# Substitutions in a minibinder against 8-oxo-dGTP diphosphatase

The target is 8-oxo-dGTP diphosphatase from Alphaproteobacteria.

Target sequence: MIDVVAAVIKKNNKYLITQRNRNKHFAFHWEFPGGKVDKDESFEKALKREIHEELSININIIMKIASEKFKDEIINVNVHYFLCEKLDEDIILSEHEDMKWVLKKDLINFQLAPGDSKIVKHL

Starting binder sequence: MSAEIKRKLDNLLEKLRRKLQEVLDEFDDSEDGGSDESKAETIERLYQIYIQIEKQVEELLDEDDEDEADKYMEALDRLFRAAIAEVKKKQ

Computed backbone of the complex, before any changes:
């Protein structure tokens, strides 16, 4: 089972979701951005690294929200979700297809990756 | 935005400030306030208060006054983050 970190980036009452590209498992599903934790890497270091690589921004991590396990024939992950604030103005996507700032009530209108939909209740 | 709604929103901001301060005061008085477990528990309490008040603010806001709504949302966020910072700096 692989540890994954995900950033729930909040600005006012909106949340950032990003769309997975065509080469990913669950292609074109929406997600809270993040990635795998490297060997001997803390969750916070992994999250800041992944968000900088994927969105070209720095973040402040406020608190852990929840962890959600997911297993299918391809992946077996434990995803750790953190509430974050964006520290930089402009987001530049390096691998995602799209991004949106979405009200909590509107998150149900997006096809979220497995696990990500489960953490909406904590927002 | 009507003056009545503005007054209700200002009252909710004051309520948030007061409730967050009550949690911080309890945290400062605790004997184990420097532990990671105590900090995490306190942050969770602060968060639950924050999202409850945020929901009440959202219910009062009119979609037609987006700039004013953003100002209130920013004010709530600042209060919450200031409270978080107080917890995290405790030794």
């Amino acid at each position: 089972m692989i540890d994954v970190v995900a950033a729930v980036i909040k600005k006012n009452n909106k949340y950032l979701i990003t769309q997975r590209n065509r080469n990913k498992h669950f292609a074109f599903h929406w997600e809270f951005p993040g990635g795998k934790v490297d060997k001997d890497e803390s969750f916070e270091k992994a999250l800041k690294r992944e968000i900088h690589e994927e969105l070209s921004i720095n973040i402040n991590i406020i608190m852990k929200i929840a962890s959600e396990k997911f297993k299918d024939e391809i992946i077996n992950v434990n995803v750790h979700y953190f509430l974050c604030e964006k520290l930089d103005e402009d987001i530049i996507l390096s691998e995602h297809e799209d991004m949106k700032w979405v009200l909590k009530k509107d998150l149900i209108n997006f096809q979220l990756a497995p696990g990500d939909s489960k953490i909406v209740k904590h927002l | 935005m009507s003056a009545e709604i503005k007054r209700k929103l200002d009252n909710l901001l004051e309520k948030l400030r007061r409730k967050l301060q009550e949690v911080l005061d309890e945290f400062d008085d605790s004997e184990d306030g420097g532990s990671d477990e105590s900090k995490a528990e306190t942050i969770e309490r602060l968060y639950q208060i924050y999202i409850q008040i945020e929901k009440q603010v959202e219910e009062l806001l009119d979609e037609d006054d987006e700039d004013e709504a953003d100002k209130y949302m920013e004010a709530l966020d600042r209060l919450f983050r200031a409270a978080i910072a107080e917890v995290k700096k405790k030794q």

Every structure and binding outcome described here is computed, not measured.

## Serine in place of Glu58, phenylalanine in place of Lys88

In the parent, initially the starting binder, Glu58 on helix 2 rests against and hydrogen-bonds to target Asn13. Binder Lys88, on helix 3, hydrogen-bonds to the backbone of target Ile61. Replacing both is predicted to be strongly deleterious, leaving no reliable placement on the target. Serine may be too short and the phenylalanine ring cannot donate a hydrogen bond, but their effects are not separable.

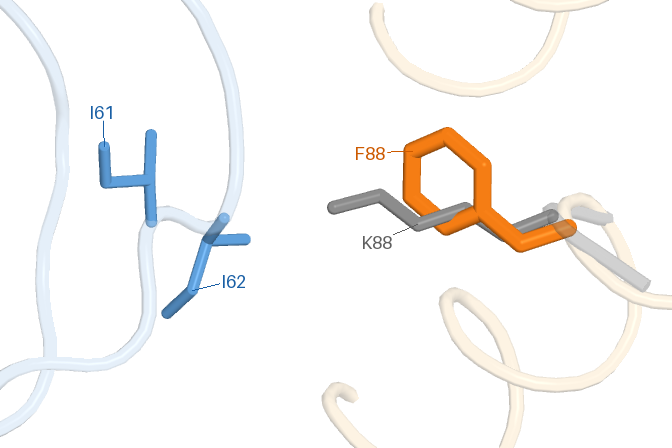
Phenylalanine (orange) in place of binder Lys88 (gray), overlaid on the parent's pose near target Ile61 and Ile62 (blue). Throughout, dashed lines are the polar contacts of just the one model drawn; only those that persist from model to model count as bonds in the text.

## Isoleucine in place of Glu74

Binder Glu74, on helix 3, only grazes target Asn12. The substitution is predicted to be strongly deleterious, and the binding mode becomes uncertain. So faint a contact does not explain the loss.

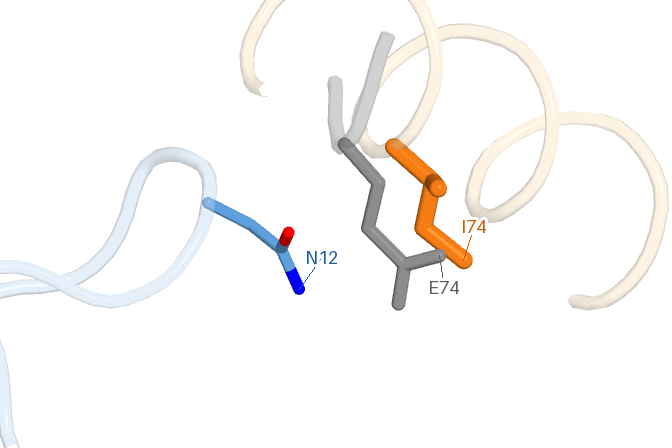
Isoleucine in place of binder Glu74, near target Asn12.

## Leucine in place of Glu58 and of Lys88

These binder residues hydrogen-bond to target Asn13 and the target Ile61 backbone, respectively. The prediction for the pair is strongly deleterious, with no dependable complex. Leucine side chains cannot make either bond, suggesting that at least one site needs a polar group.

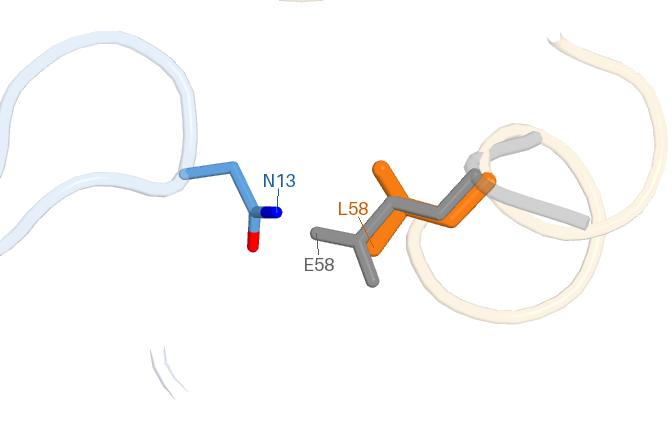
Leucine in place of binder Glu58, near target Asn13.

## Tyrosine in place of Glu44, asparagine in place of Glu58

On binder helix 2, Glu44 brushes target Met63, while Glu58 lies against target Asn13 and bonds to it. This variant is predicted to be strongly deleterious. Tyr44 remains marginal, and Asn58 keeps the hydrogen bond but loses the packing. Glutamate's length or charge may matter, although the tyrosine could also be responsible.

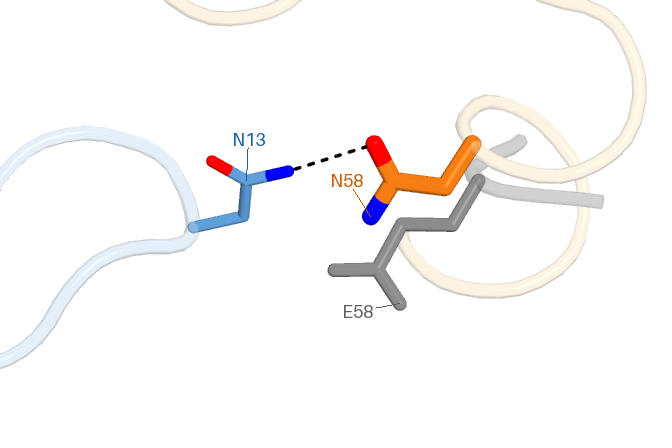
Asparagine in place of binder Glu58, beside target Asn13.

## Leucine in place of Glu54

Binder Glu54, on helix 2, forms a salt bridge with target Lys10 and contacts target Asn13. Leucine here is predicted to be strongly deleterious, and the binder has no well-defined position. Removing the lysine's negative partner is the likely cause.

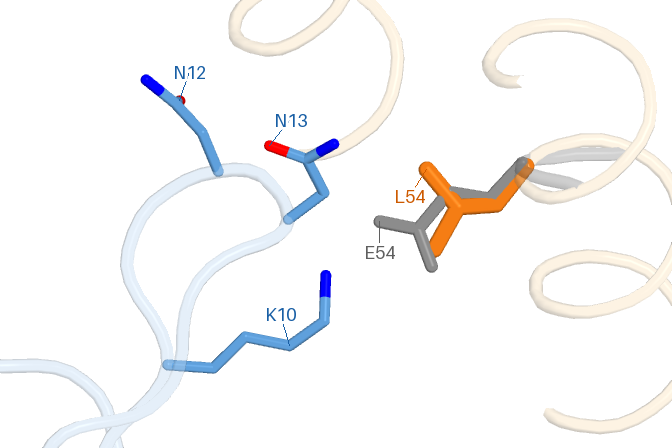
Leucine in place of binder Glu54, overlaid on the parent's pose near target Lys10, Asn12 and Asn13.

## Valine in place of Ile51, tyrosine in place of Phe80

Binder Ile51, on helix 2, has no consistent target contact, whereas Phe80, on helix 3, sits against target Ile62. Together the substitutions are predicted to be strongly deleterious and yield no trustworthy complex. The added hydroxyl may suit this nonpolar patch poorly, or the smaller valine may loosen the binder's own packing.

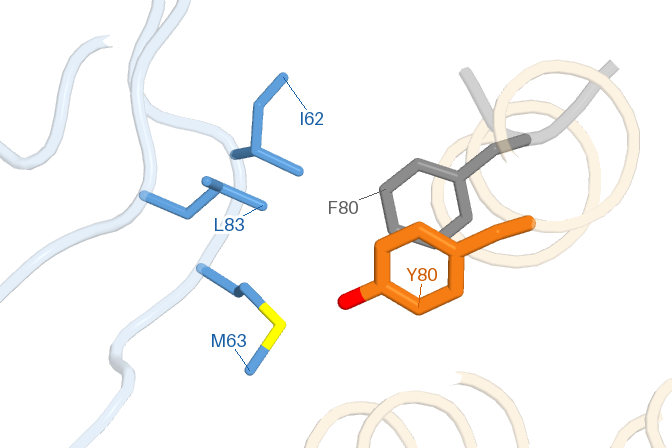
Tyrosine in place of binder Phe80, near target Ile62, Met63 and Leu83.

## Valine in place of Arg81

Binder Arg81, on helix 3, lies along target Glu85 and forms a salt bridge with it. Valine is predicted to be beneficial, and this variant becomes the parent.

Val81 still touches target Glu85, without the salt bridge. Elsewhere, the backbone of binder Glu74 gains a hydrogen bond to target Asn12, and binder Asp77 gains one to that residue's backbone. The compact side chain may let helix 3 settle more closely against this target loop.

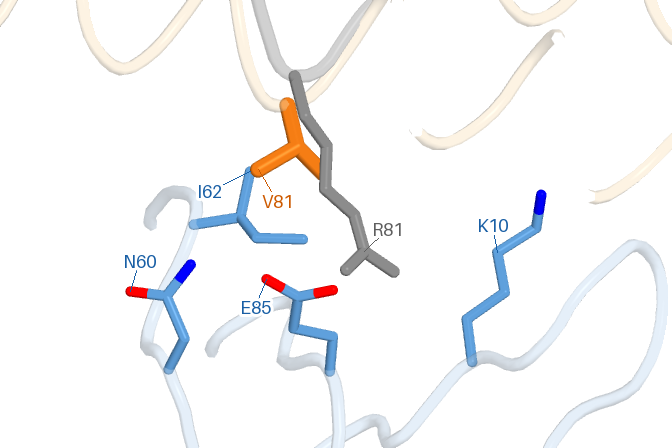
Valine in place of binder Arg81, with target Lys10, Asn60, Ile62 and Glu85.

## Tyrosine in place of Phe80, glutamate in place of Ile84

In the new parent, Phe80 contacts target Ile62 and Leu83, and Ile84, one helical turn along, also meets target Ile62. A strongly deleterious effect is predicted, with no credible docking. Both substitutions bring polar groups to a hydrophobic strand surface, where shedding their water is probably costly.

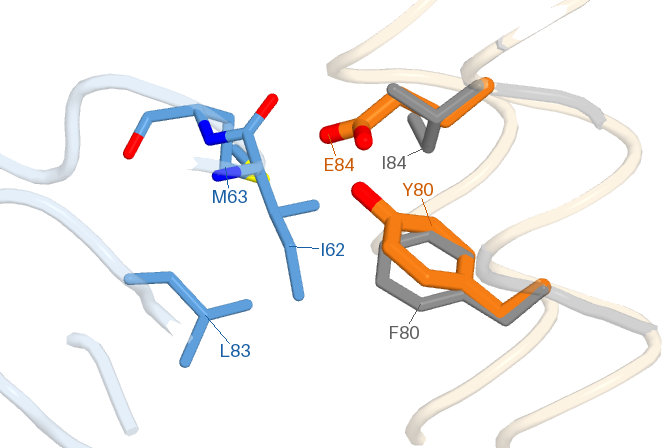
Tyrosine and glutamate in place of binder Phe80 and Ile84, overlaid on the parent's pose near target Ile62, Met63 and Leu83.

## Tyrosine in place of Met73

Binder Met73, on helix 3, leans against target loop residues Asn12 and Asn13. The substitution is predicted to be beneficial and joins Val81 in the parent.

Tyr73 preserves both contacts and adds a hydrogen bond to target Asn13. Binder Asp70 now meets target Asn12, although the backbone bond from binder Glu74 disappears. Tyrosine probably suits this polar loop because it offers both a broad packing surface and a hydroxyl.

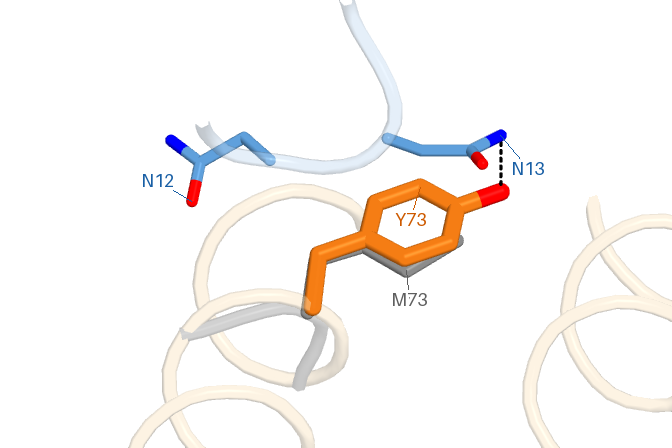
Tyrosine in place of binder Met73, beside target Asn12 and Asn13.

## Lysine in place of Glu44 and of Tyr47

Binder Glu44 skims target Met63. Binder Tyr47, also on helix 2, covers target Met63 and Leu83 and hydrogen-bonds to the backbone of target His122. The two lysines are predicted to be deleterious.

Lys44 makes no lasting contact, and Lys47 keeps target Met63 and the backbone bond but loses target Leu83. Binder Tyr50, Phe80 and Val81 also lose packing against target Lys10, Leu83 and Glu85, respectively. A flexible, charged chain may be a poor substitute for the ring, though Lys44 could contribute.

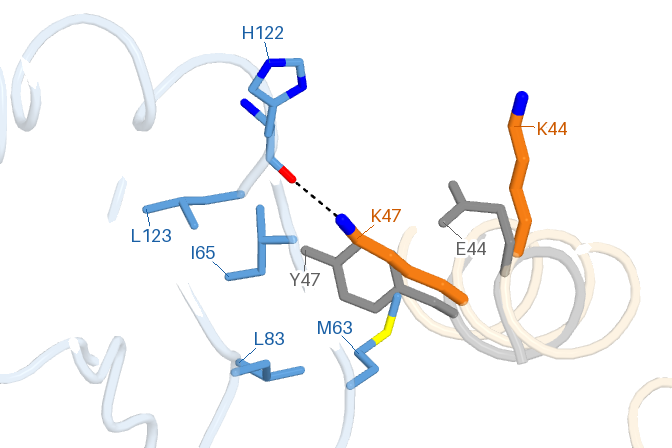
Lysines in place of binder Tyr47 and Glu44, with target Met63, Ile65, Leu83, His122 and Leu123.

## Phenylalanine in place of Tyr47

This substitution removes the hydroxyl from the binder residue that contacts target Met63, Leu83 and the His122 backbone. Its effect is predicted to be neutral, so the parent keeps tyrosine. Phe47 retains both hydrophobic contacts without the hydrogen bond, suggesting that the ring matters more than the bond.

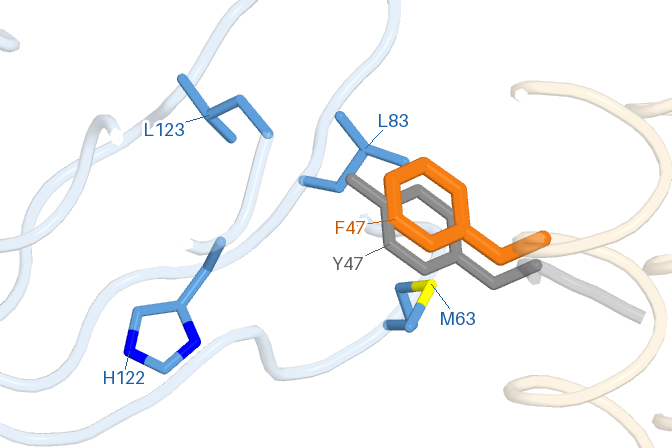
Phenylalanine in place of binder Tyr47, with target Met63, Leu83, His122 and Leu123.

## Leucine in place of Ile51, asparagine in place of Asp70

Binder Ile51 now lightly touches target Lys10 and Leu123, and Asp70, on helix 3, rests against target Asn12. The pair is predicted to be beneficial, and both substitutions are carried forward.

Leu51 packs against target Leu123, while Asn70 maintains the contact with target Asn12. Binder Tyr50 and Val81 give up packing against target Lys10 and Glu85, respectively. Leucine branches farther from the backbone than isoleucine and may reach its partner better, but removing the charge at position 70 could also account for the gain.

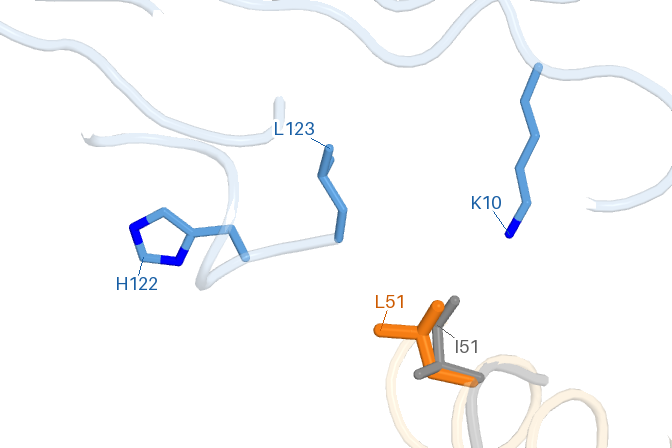
Leucine in place of binder Ile51, with target Lys10, His122 and Leu123.

## Histidine in place of Tyr47, valine in place of Ile84

Binder Tyr47 engages target Met63, Leu83 and the His122 backbone, and binder Ile84 abuts target Ile62. This combination is predicted to be neutral and is not adopted. His47 retains only target Met63, Val84 still reaches target Ile62, and binder Tyr50 regains its packing against target Lys10. A smaller ring and a shorter branched chain appear tolerable together, perhaps helped by that recovered contact.

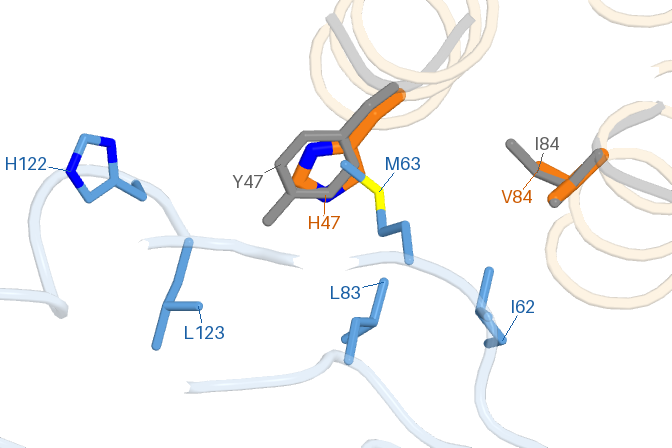
Histidine and valine in place of binder Tyr47 and Ile84, with target Ile62, Met63, Leu83, His122 and Leu123.

## Threonine in place of Ser35, lysine in place of Ile43

Binder Ser35 lies in a loop with no regular target contact, while Ile43, on helix 2, presses against target Met63. The variant is predicted to be strongly deleterious, and its placement is unresolved. A charge at a hydrophobic contact is the more plausible cause, but the loop substitution cannot be excluded.

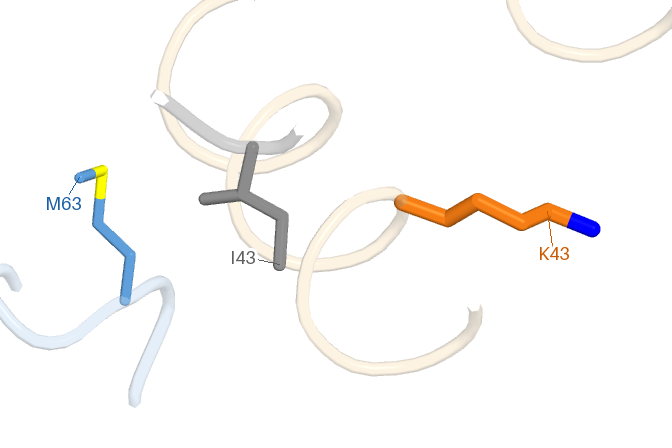
Lysine in place of binder Ile43, overlaid on the parent's pose near target Met63.

## Arginine in place of Tyr50

Binder Tyr50, on helix 2, hydrogen-bonds to target Lys10. For arginine, the prediction is deleterious. Arg50 brings a positive charge close to that lysine, and binder Glu54 and Phe80 lose their packing against target Asn13 and Leu83, respectively. Repulsion probably disturbs the surrounding fit.

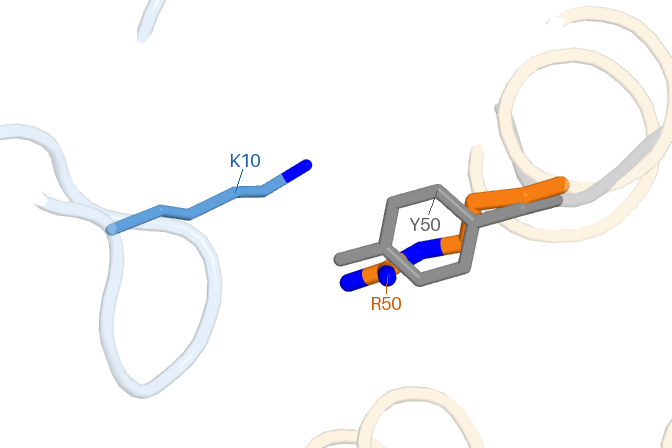
Arginine in place of binder Tyr50, near target Lys10.

## Phenylalanine in place of Ile43, serine in place of Asp77

Binder Ile43 contacts target Met63, and Asp77, on helix 3, is by now only marginally in touch with target Asn12. The substitutions are predicted to be neutral, leaving the parent unchanged. Phe43 keeps the methionine contact, Ser77 has no persistent partner, and binder Glu54 loses its packing against target Asn13. Position 43 seems to accept either hydrophobic shape.

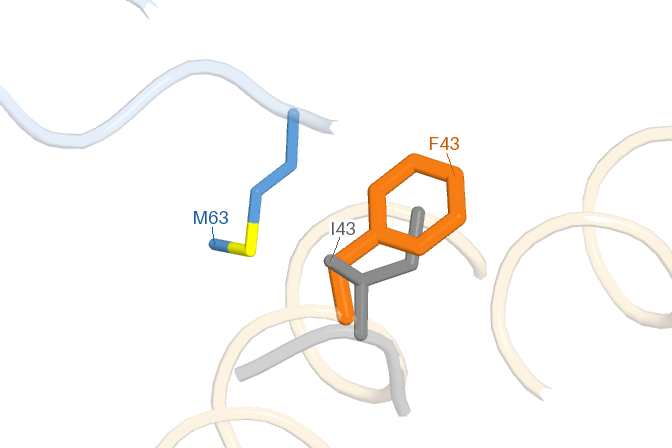
Phenylalanine in place of binder Ile43, beside target Met63.

## Lysine in place of Ile43, arginine in place of Val81

Binder Ile43 meets target Met63, and Val81 in the current parent sits against target Ile62. Changing both is predicted to be strongly deleterious, and no convincing complex emerges. The starting binder docks with Arg81, so suspicion falls more on Lys43, although undoing the earlier valine substitution probably adds to the loss.

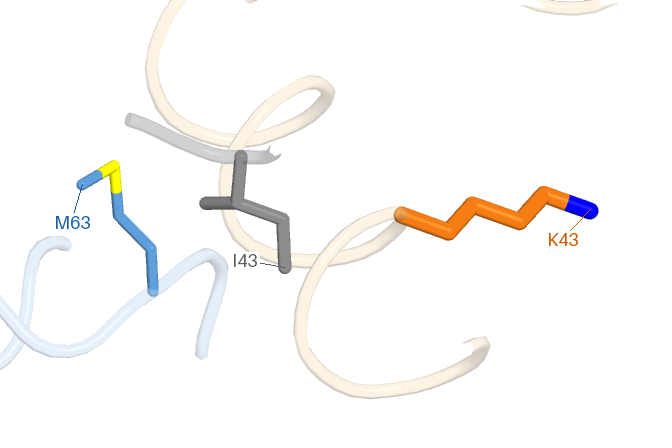
Lysine in place of binder Ile43, overlaid on the parent's pose beside target Met63.

## Serine in place of Tyr47, leucine in place of Ile84

Binder Tyr47 spans target Met63 and Leu83 and bonds to the target His122 backbone, while binder Ile84 contacts target Ile62. The predicted outcome is strongly deleterious, with the binder's position in doubt. Serine is probably too small to cover the patch that the rings occupy, though leucine's different branching may also matter.

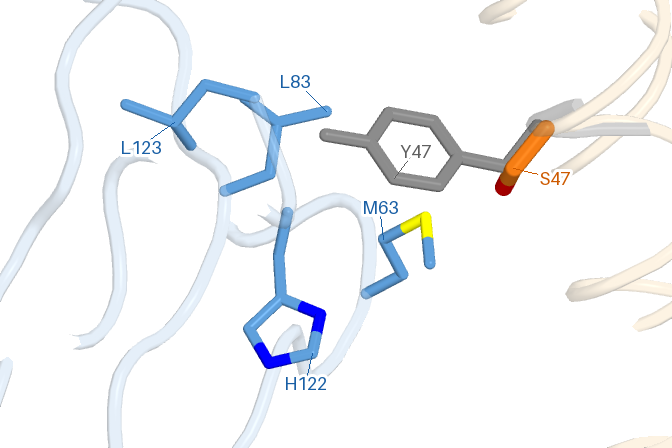
Serine in place of binder Tyr47, overlaid on the parent's pose near target Met63, Leu83, His122 and Leu123.

## The final design

The best design carries leucine in place of Ile51, asparagine in place of Asp70, tyrosine in place of Met73 and valine in place of Arg81. Together these are predicted to be strongly beneficial relative to the starting binder, and the interface is modelled with confidence.

Final binder sequence: MSAEIKRKLDNLLEKLRRKLQEVLDEFDDSEDGGSDESKAETIERLYQIYLQIEKQVEELLDEDDEDEANKYYEALDRLFVAAIAEVKKKQ

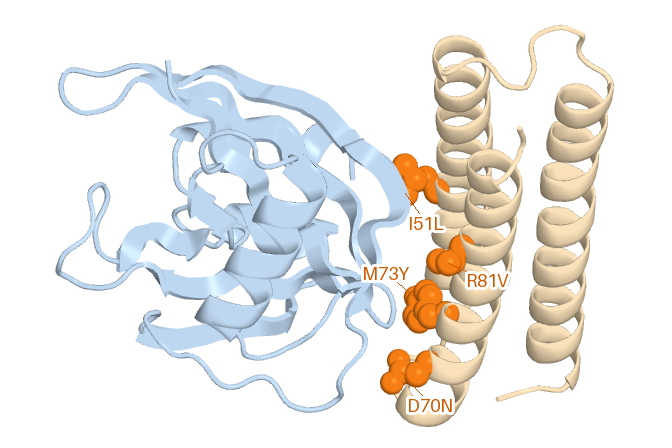
The final complex, with the target pale blue, the binder pale orange and the side chains that differ from the start as orange spheres.

## What the target wants from a binder

The predictions favor hydrophobic coverage of target Ile62, Met63 and Leu83. Binder helix 2 supplies a nonpolar residue at 43 and a ring at 47, whose hydroxyl is dispensable. Helix 3 supplies Phe80, valine in preference to arginine at 81, and isoleucine or valine at 84. Binder Leu51 extends the coverage to target Leu123.

Around target Lys10, Asn12 and Asn13, the predictions favor polar partners. Binder Glu54 provides a salt bridge and Tyr50 a hydrogen bond to the lysine, Glu58 and Tyr73 bond to target Asn13, and Asn70 rests against target Asn12. In the final model, binder Glu66 also pairs with target Lys14, and binder Lys88 bonds to the backbone of target Ile61 and Ile62.

The clearest things to avoid are a positive charge at binder position 50, leucine at 54 and, for reasons the contacts leave open, isoleucine at 74. Paired substitutions also argue, less directly, against charges at 43, 47 or 84, serine at 47, tyrosine at 80, and replacing Glu58 or Lys88.